Recognition of NrdI by an antibody Fv

The target was protein NrdI from Deinococcus radiodurans: MLRLVYDSLTGNVRHFAETLAAELHVSPMRVQDPAPTDAYLLLTYTFGSGEVPASTRRLLTTHGHLLRGVVASGSYHWGHNFARAADVIAAEYRVPVVAKLNKGGTAADRAAVRRWLLHYAESAPPFPTSCTGEPTPWNAG

The starting design was an antibody Fv: VH: QVQLVQSGAEVKKPGSSVKVSCKASGYTFTNYYISWVRQAPGQGLEWIGGINTGEGNTNYNAKFQGRVTITVDKSTTTAYMELSSLRSEDTAVYFCAREGEPPDSDNYEVWGQGTTVTVSS VL: DIQMTQSPSSLSASVGDRVTITCKASQSILNNLAWYQQKPGKAPKFLIYAASLLQSGVPDRFSGSGSGTDFTLTISSLQPEDFATYFCQQDDDLPLTFGQGTKLEIK

Modelled complex:
Amino acid sequence: MLRLVYDSLTGNVRHFAETLAAELHVSPMRVQDPAPTDAYLLLTYTFGSGEVPASTRRLLTTHGHLLRGVVASGSYHWGHNFARAADVIAAEYRVPVVAKLNKGGTAADRAAVRRWLLHYAESAPPFPTSCTGEPTPWNAG
Amino acid sequence: QVQLVQSGAEVKKPGSSVKVSCKASGYTFTNYYISWVRQAPGQGLEWIGGINTGEGNTNYNAKFQGRVTITVDKSTTTAYMELSSLRSEDTAVYFCAREGEPPDSDNYEVWGQGTTVTVSS
Amino acid sequence: DIQMTQSPSSLSASVGDRVTITCKASQSILNNLAWYQQKPGKAPKFLIYAASLLQSGVPDRFSGSGSGTDFTLTISSLQPEDFATYFCQQDDDLPLTFGQGTKLEIK
């Protein structure tokens, strides 16, 4: 399961991340916590008229190589700028936009992100030689 | 200084239209959402709608859909609200308000002084 | 539309009193709630966002609490300038909606 890492200023993203994590029986990390050492899904907010928050940017600068997907919160009435931080991050780090949330999101949003996480885990590369953590040593083609 | 300065009071007859202006100064106009909120005498506040001043997209309260048009003129940093088919129940003080830069918050940090619109026959 | 209901509709108090005003939402709005102060003939003044976060320049005698559907604005020691009408506003979903107001009057 990917690590859940969130950045939240007003509590909307925190509520979504904590609720989703509880449903998955995991603990989420804050961007202020020690940086993740595992692949992660980022849940963040949109700053200003579509900008990536500075705290999120700091994490991505040092640990963007572990990023696998992004969720962002925003407000619907911003139109094309709605949750645009997700688009910016997705383009820069070549990861999917997993969801865009209005405010703290809905149960449907959590279900969609949960489905993506389960699909990602099933799609994680099966290593024919590492299913058990050990490669097959034989060259019997 | 961040300011929103509105046009003066209007007296209108039923069935006519009113267009209220909101001149913004002291900040980058196109970076902020502007909304219109009204207050009938002795009543609470009612959100009419608003506009992303940079992109021009609008949102309207369904109660006013079809009667209200919100626009901006970027060259004069001015927002406008036009309300048509006026009725006596449209008598109110009309405020423009600018959202702050909260990351996922739709709160009105700066307000105009209000424009009284009186609709009477 | 999300309905916001304030209570009481009016309140009489003295300088120095602790005052509480409540706001109820018709559905969960998480912490997406703001408080405003309005004096007669003036535009509203922004006080609190995200249910509990004070806007810059607002005295710390003002505080907000709550989440979900039930919210409270508290003034810990009432000052003469605090006599006004107070409105809550939800910003969880459009249309943005306000409570009907609570008028705080001098006793």
């Amino acid at each position: 399961m990917l690590r859940l890492v969130y950045d939240s200023l007003t509590g909307n993203v925190r509520h979504f991340a904590e609720t989703l994590a509880a449903e998955l029986h995991v603990s989420p990390m804050r961007v202020q916590d020690p940086a993740p050492t595992d692949a992660y899904l980022l849940l963040t907010y949109t700053f200003g008229s579509g900008e990536v928050p500075a705290s999120t940017r700091r994490l991505l600068t040092t640990h963007g190589h572990l990023l696998r997907g992004v969720v962002a919160s925003g407000s619907y009435h911003w139109g094309h700028n709605f949750a645009r931080a997700a688009d910016v991050i997705a383009a820069e780090y070549r990861v999917p936009v997993v969801a865009k949330l209005n405010k703290g999101g809905t149960a449907a949003d959590r279900a969609a992100v949960r489905r993506w996480l389960l699909h990602y885990a099933e799609s994680a590369p099966p290593f024919p030689t590492s299913c058990t953590g050990e490669p097959t040593p034989w060259n019997a083609g | 200084q961040v300011q929103l300065v509105q046009s003066g009071a209007e007296v209108k007859k039923p069935g006519s239209s009113v267009k209220v202006s909101c001149k913004a100064s002291g900040y980058t106009f196109t970076n902020y959402y502007i909304s219109w909120v009204r207050q009938a005498p002795g009543q609470g506040l009612e959100w009419i709608g608003g506009i992303n001043t940079g992109e021009g997209n609008t949102n309207y309260n369904a109660k006013f859909q079809g009667r209200v048009t919100i626009t901006v003129d970027k060259s004069t940093t001015t927002a406008y609200m036009e309300l048509s088919s006026l009725r006596s129940e449209d008598t109110a003080v009309y405020f423009c308000a600018r959202e702050g830069e909260p990351p996922d918050s739709d709160n009105y940090e700066v307000w105009g002084q209000g424009t009284t619109v009186t609709v009477s026959s | 539309d999300i309905q916001m209901t304030q209570s009481p509709s009016s309140l009489s108090a003295s300088v120095g009193d602790r005052v509480t005003i409540t706001c109820k939402a018709s559905q969960s709005i998480l912490n997406n709630l703001a408080w405003y102060q309005q004096k007669p003939g003036k535009a509203p003044k922004f006080l609190i966002y995200a249910a509990s976060l004070l806007q810059s320049g607002v005295p710390d005698r003002f505080s907000g609490s709550g989440s979900g559907t039930d919210f409270t604005l508290t003034i810990s020691s009432l000052q003469p300038e605090d006599f006004a009408t107070y409105f809550c506003q939800q910003d969880d979903d459009l249309p943005l909606t306000f409570g009907q107001g609570t008028k705080l009057e001098i006793k």

Every verdict on binding came from prediction rather than measurement, as did every structure. Numbering is sequential along each chain. Antibody residues are marked heavy or light, and unmarked residues belong to the target.

At the start, heavy Y33, heavy N52, heavy E55, heavy N57 and heavy E99 gathered around the target loop bearing H77, W78 and H80. From CDR-H3, heavy D104 hydrogen-bonded to T10 and heavy D106 formed a salt bridge with K103. The light chain met T10, N12, H15 and K103. Each round modified the baseline, the best design up to that point.

1. Heavy N52→F + light L30→Y replaced a CDR-H2 hydrogen bond to the W78 backbone and a CDR-L1 contact with H15. Introducing them gave a slight improvement in predicted binding, and both were kept. The phenylalanine lay against W78 and N81, the tyrosine against G11 and H15. Broader aromatic surfaces probably helped, though neither was tested alone.

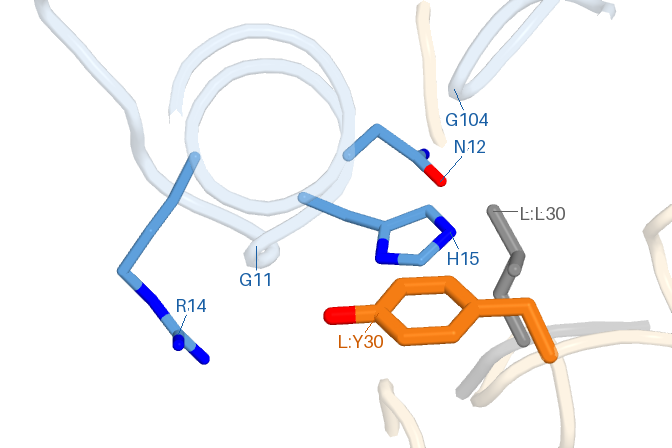
Light L30→Y beside G11, N12, R14, H15 and G104, with the old side chain gray, the new one orange and target residues blue. Throughout, dashed lines are the polar contacts of just the one model drawn; the text counts only contacts that most of the models share.

2. Heavy Y32→W + heavy Y33→H changed two CDR-H1 rings, the first grazing W78 and the second resting on H77 and W78. The pair weakened predicted binding and was dropped. Histidine kept both contacts and bonded to the H77 backbone, while tryptophan found no steady partner. The tyrosines may simply have fitted better.

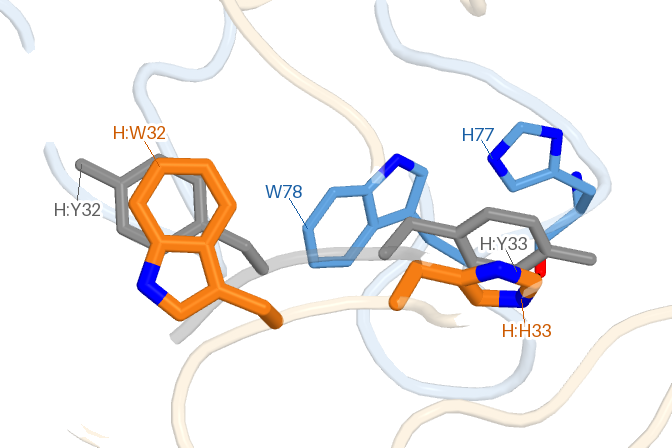
Heavy Y32→W + heavy Y33→H beside target H77 and W78.

3. Heavy N59→L + heavy E99→I altered a CDR-H2 contact with H77 and the CDR-H3 glutamate hydrogen-bonded to H77 and W78. This variant's modelled binding was weaker than the baseline's. Leucine still touched H77, but isoleucine scarcely reached it and the pose shifted. The lost hydrogen bonds had plausibly anchored this loop.

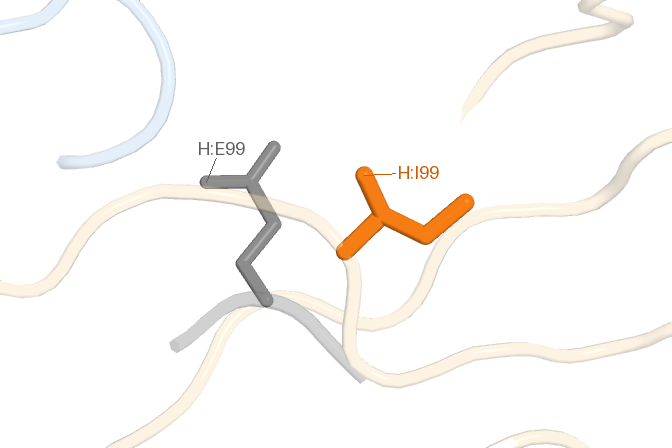
Heavy E99→I, with the old binder laid onto the new pose.

4. Heavy F52→W + heavy P103→Y enlarged the ring on W78 and N81 and replaced a CDR-H3 proline touching T46, F47, S75 and W78. In short, binding was predicted to worsen. Tryptophan added S49 and tyrosine reached N12, V13 and Y45, but heavy E99 and heavy D104 lost hydrogen bonds. Added bulk may have displaced these polar groups.

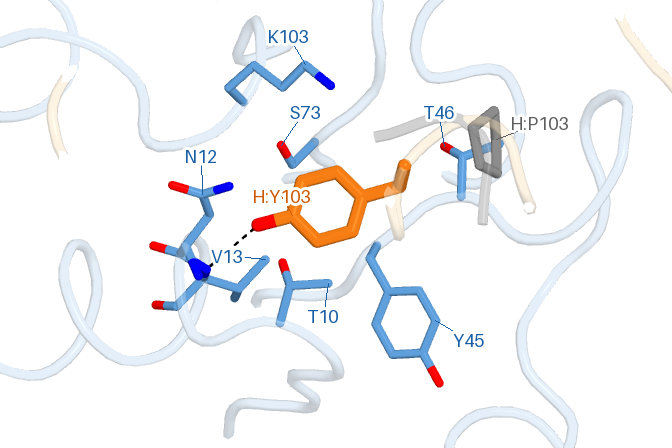
Heavy P103→Y among target T10, N12, V13, Y45, T46, S73 and K103.

5. Heavy E101→Y + heavy D106→R changed CDR-H3 acids, one brushing F47 and G48, the other bonded to S75 and K103. Introducing them brought no real shift in predicted binding, and the baseline stood. Tyrosine met F47, while arginine lay against H77 and the similarly charged K103. New packing may have offset the lost salt bridge.

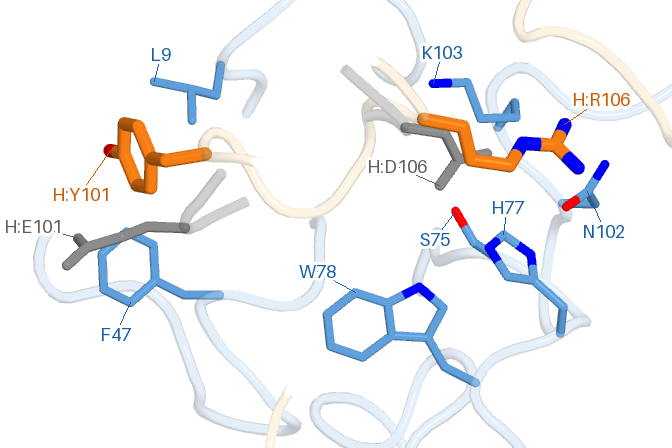
Heavy E101→Y + heavy D106→R near target F47, S75, H77 and K103.

6. Heavy P103→G + light N31→S removed the proline ring from T46, F47 and W78, and a CDR-L1 amide bonded to the T10 backbone. The pair improved predicted binding and was carried forward. Glycine made backbone-to-backbone hydrogen bonds with T46 and S75, while serine only skimmed T10. Unlike proline, glycine is flexible and has a backbone NH, which may have eased the fit.

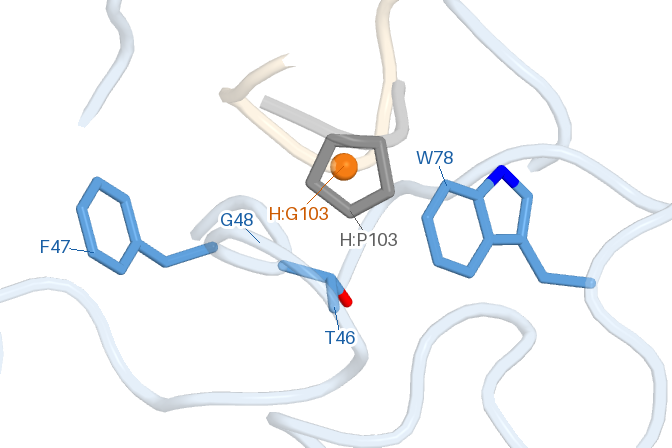
Heavy P103→G beside target T46, F47, G48 and W78.

7. Heavy S105→M + light L94→F replaced a CDR-H3 serine loosely touching T10, S75 and K103, and a CDR-L3 leucine on H77. Computed binding for this variant was far weaker than the baseline's. Methionine met T10 and N12 and phenylalanine stayed on H77, but the pose moved and heavy E55 lost contacts with H80. The larger ring possibly crowded the H77 loop.

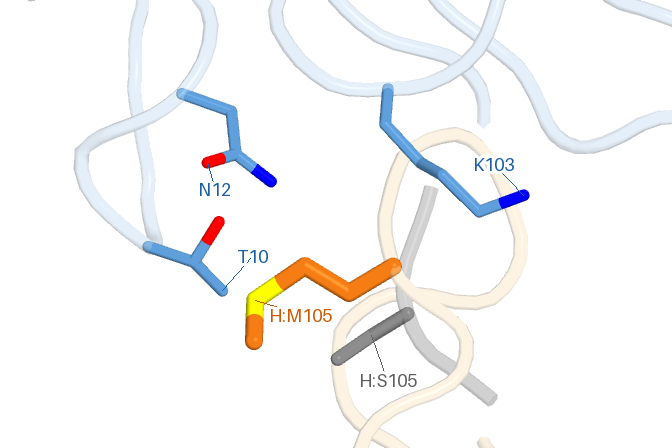
Heavy S105→M near target T10, N12 and K103.

8. Heavy E99→L + light D91→G removed the acid bonded to H77 and W78 and a CDR-L3 salt bridge to K103. The prediction, in brief, was worse binding. Glycine kept a backbone bond to K103, whereas leucine merely leaned on H77. As in round 3, a hydrocarbon seemed a poor replacement for the glutamate.

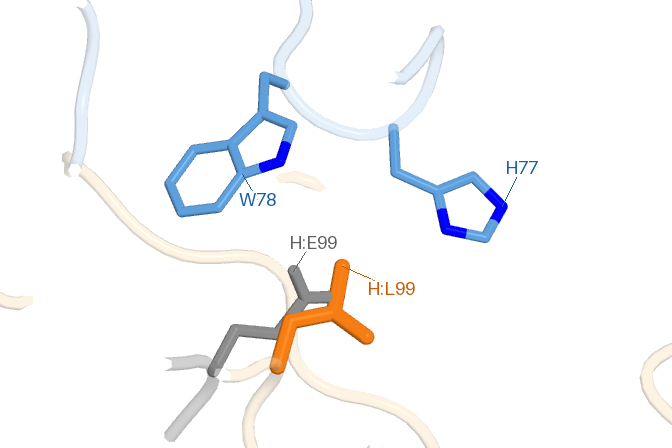
Heavy E99→L beside target H77 and W78.

9. Heavy E55→N + heavy S105→D changed the CDR-H2 glutamate holding G79 and H80, and the serine near T10, S75 and K103. Introducing them produced a steep decline in predicted binding. The complex could not be modelled with confidence, so contacts offered no explanation.

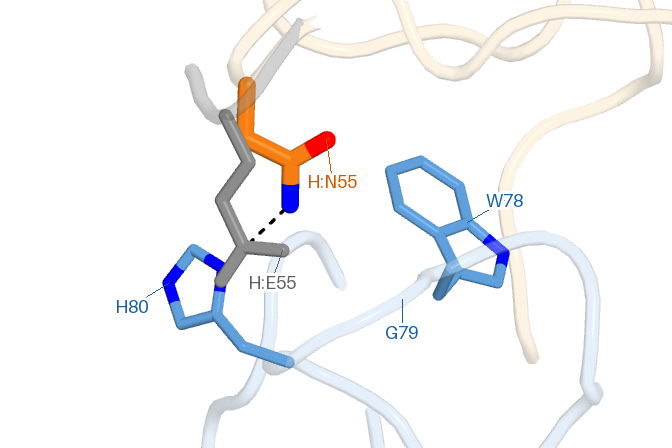
Heavy E55→N with target W78, G79 and H80.

10. Heavy Y33→M + light L53→F exchanged the ring on H77 and W78 and a CDR-L2 leucine on L9. The pair greatly weakened predicted binding. No reliable pose emerged, leaving lost aromatic packing as only a conjecture.

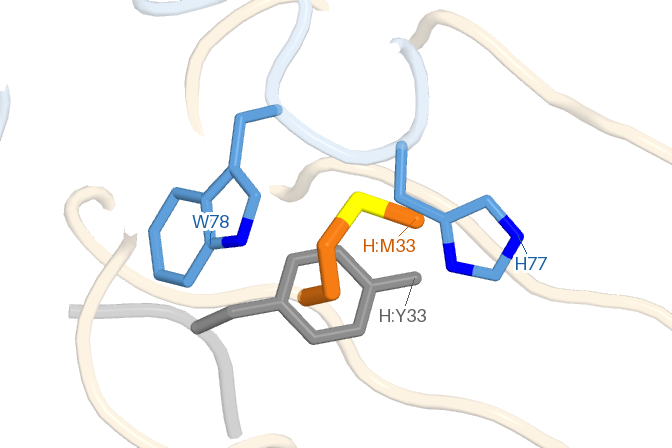
Heavy Y33→M with target H77 and W78.

11. Heavy S105→M + light D91→G + light D92→L replaced the serine near T10 and two CDR-L3 acids, one paired with K103, the other grazing N102 and K103. This variant's predicted binding was far stronger than the baseline's, and all three were kept. Methionine rested on T10 and leucine on K103, which glycine hardly touched. Lysine has a long hydrocarbon stem, so nonpolar packing may have served better than charge pairing. The methionine and glycine had each appeared in a losing pair, suggesting that context mattered.

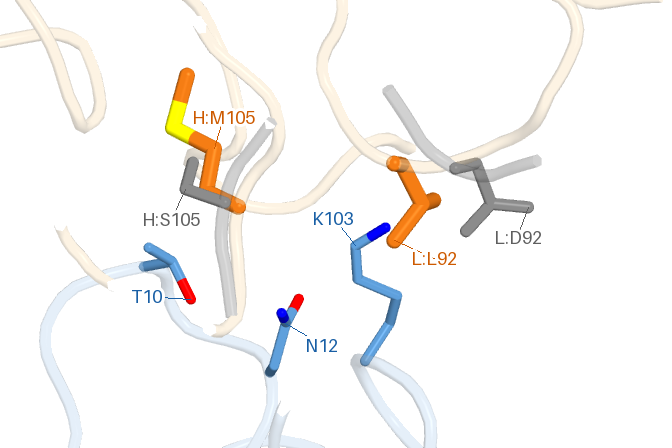
Heavy S105→M + light D92→L near target T10, N12 and K103.

12. Heavy F52→N + light G91→D + light L92→D reverted the ring spanning W78 to N81 and both residues beside K103. In short, much worse binding was expected. Hydrogen bonds to W78 and K103 returned, but the broad aromatic contact and the leucine packing disappeared. Covering these surfaces apparently mattered more than the recovered bonds.

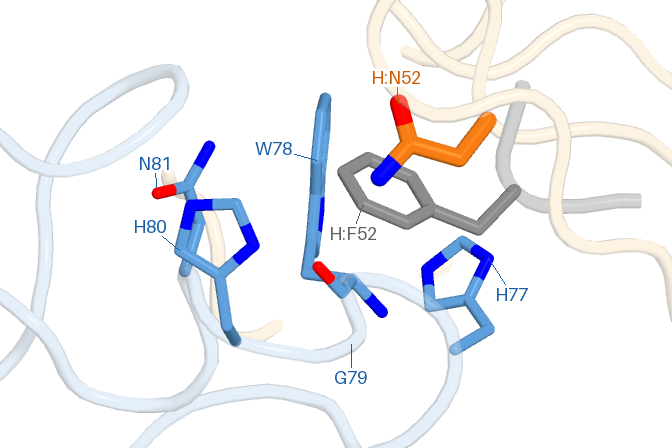
Heavy F52→N beside target H77, W78, G79, H80 and N81.

13. Heavy P102→W + heavy M105→E altered CDR-H3 contacts with L9 and Y45, and with T10, respectively. Introducing them left predicted binding about level, and neither was kept. Tryptophan met F47 and glutamate still lay on T10, while heavy G103 lost its backbone-to-backbone bonds. Fresh contacts, including some from heavy D104, may have compensated.

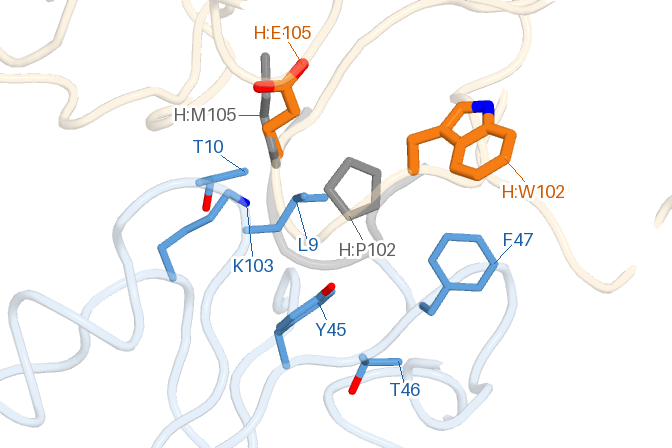
Heavy P102→W + heavy M105→E near target L9, T10, Y45 and F47.

14. Heavy Y32→D + heavy N59→L + heavy E99→L replaced a ring on S49 and W78, an amide brushing H77, and the acid bonded to H77 and W78. Together they weakened modelled binding. Both leucines contacted H77, but aspartate scarcely reached W78. Packing again seemed unable to replace the glutamate's hydrogen bonds.

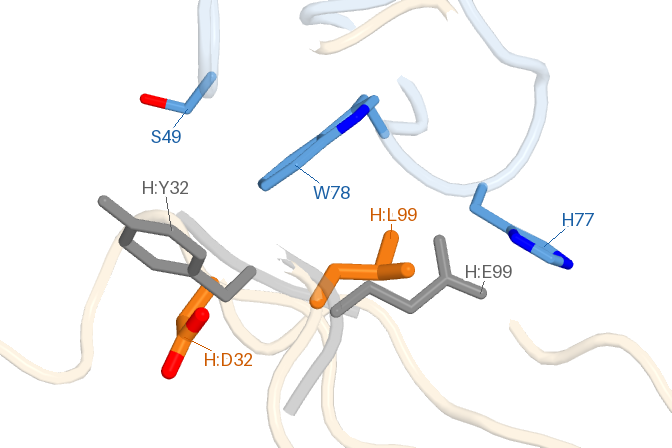
Heavy Y32→D + heavy E99→L beside target S49, H77 and W78.

15. Heavy G103→P + light Y30→N changed the glycine bonded to T46 and S75 and the tyrosine that covered G11 and bonded to H15. Predicted binding here was far weaker than the baseline's. Proline lay against L9, T10 and Y45 without those backbone bonds, and asparagine hardly reached H15. Either loss could have contributed.

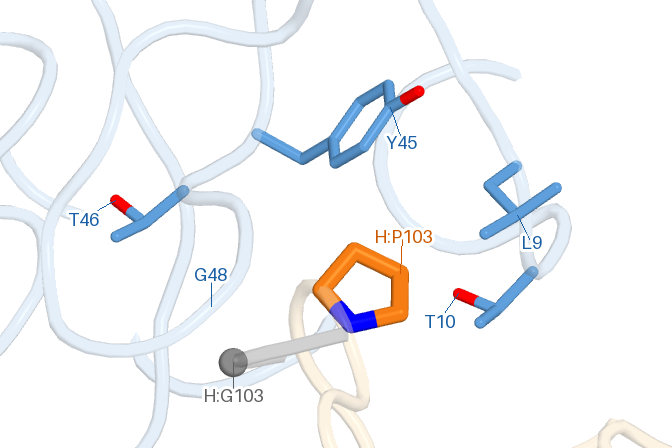
Heavy G103→P among target L9, T10, Y45, T46 and G48.

16. Heavy G103→P + light S31→N reverted that same glycine and the serine whose backbone now bonded to T10. The forecast, briefly, was worse binding. Proline kept the S75 bonds but not the one to T46, and asparagine bonded to T10. Diminished CDR-H2 contact with H80 may also have counted.

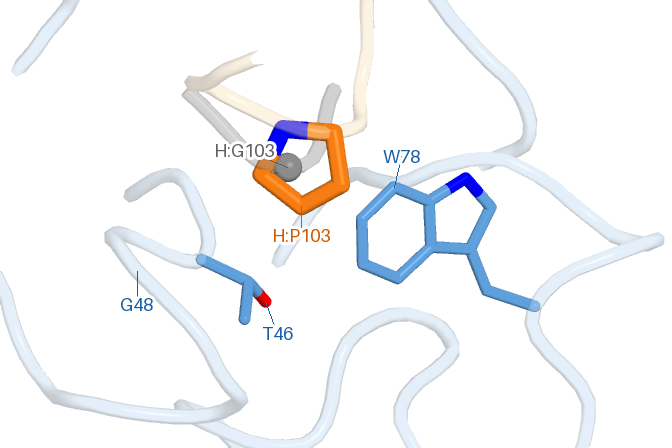
Heavy G103→P beside target T46, G48 and W78.

17. Heavy E55→D + heavy G103→P shortened the acid holding H80 and replaced the glycine bonded to T46 and S75. Introducing them gave little change in computed binding, and the baseline stayed. Aspartate only grazed G79, while proline settled against L9, Y45 and F47. The contacts did not explain why the lost hydrogen bonds cost so little.

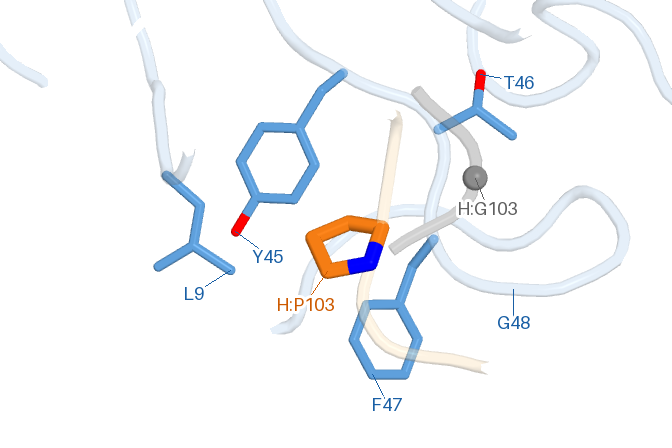
Heavy G103→P among target L9, Y45, T46, F47 and G48.

18. Heavy N59→S + light Y30→S shrank the amide brushing H77 and the ring on G11 and H15. The pair sharply weakened predicted binding. The heavy-chain serine still brushed H77, but the light-chain serine had no stable contact. With round 15, this suggested that H15 called for a large side chain.

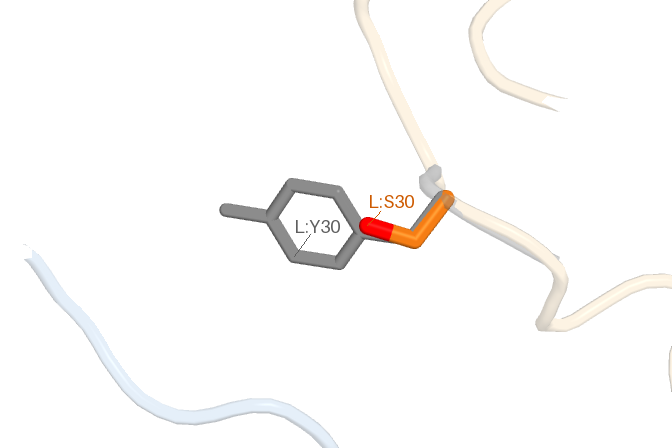
Light Y30→S, with the old binder laid onto the new pose.

19. Heavy E99→V + heavy M105→Y replaced the acid bonded to H77 and W78 and the methionine on T10. This variant's expected binding was weaker than the baseline's. Valine touched W78 and tyrosine T10, but heavy D104 and heavy D106 lost hydrogen bonds too. Disruption of the CDR-H3 polar network was the likely cause.

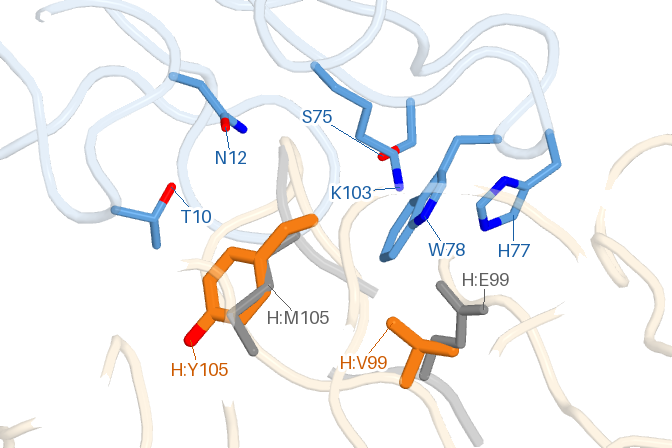
Heavy E99→V + heavy M105→Y near target T10, S75, H77 and W78.

The best design came from round 11 and was predicted to bind far better than the start: VH: QVQLVQSGAEVKKPGSSVKVSCKASGYTFTNYYISWVRQAPGQGLEWIGGIFTGEGNTNYNAKFQGRVTITVDKSTTTAYMELSSLRSEDTAVYFCAREGEPGDMDNYEVWGQGTTVTVSS VL: DIQMTQSPSSLSASVGDRVTITCKASQSIYSNLAWYQQKPGKAPKFLIYAASLLQSGVPDRFSGSGSGTDFTLTISSLQPEDFATYFCQQGLDLPLTFGQGTKLEIK

It carried heavy N52→F + heavy P103→G + heavy S105→M + light L30→Y + light N31→S + light D91→G + light D92→L.

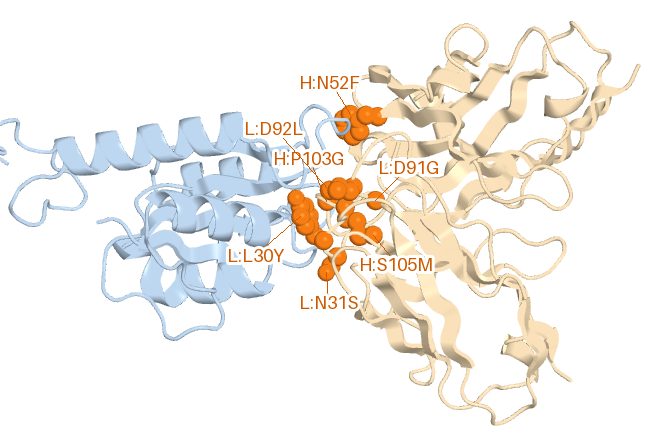
The final complex, with the target pale blue, the binder pale orange and the substituted side chains as orange spheres.

The predictions favored a polar core flanked by aromatic and aliphatic packing, although no substitution was tried alone. The target loop from H77 to N81 was best met by heavy Y32, heavy Y33 and heavy F52, with hydrogen bonds from heavy E55 and heavy E99. In CDR-H3, heavy G103 paired with the T46 and S75 backbones, and heavy D104 bonded to T10, N12 and S73. Light Y30 covered H15 on the target helix, light L92 lay on K103 beside the small light G91, and heavy M105 rested on T10, where glutamate also seemed acceptable.

The predictions argued against hydrocarbon side chains at heavy 99, small polar ones at light 30, and added bulk at heavy 52 and 103 together. Proline at heavy 103 was usually, but not always, less favored than glycine. Extra contacts seldom paid when established hydrogen bonds were lost or the pose shifted.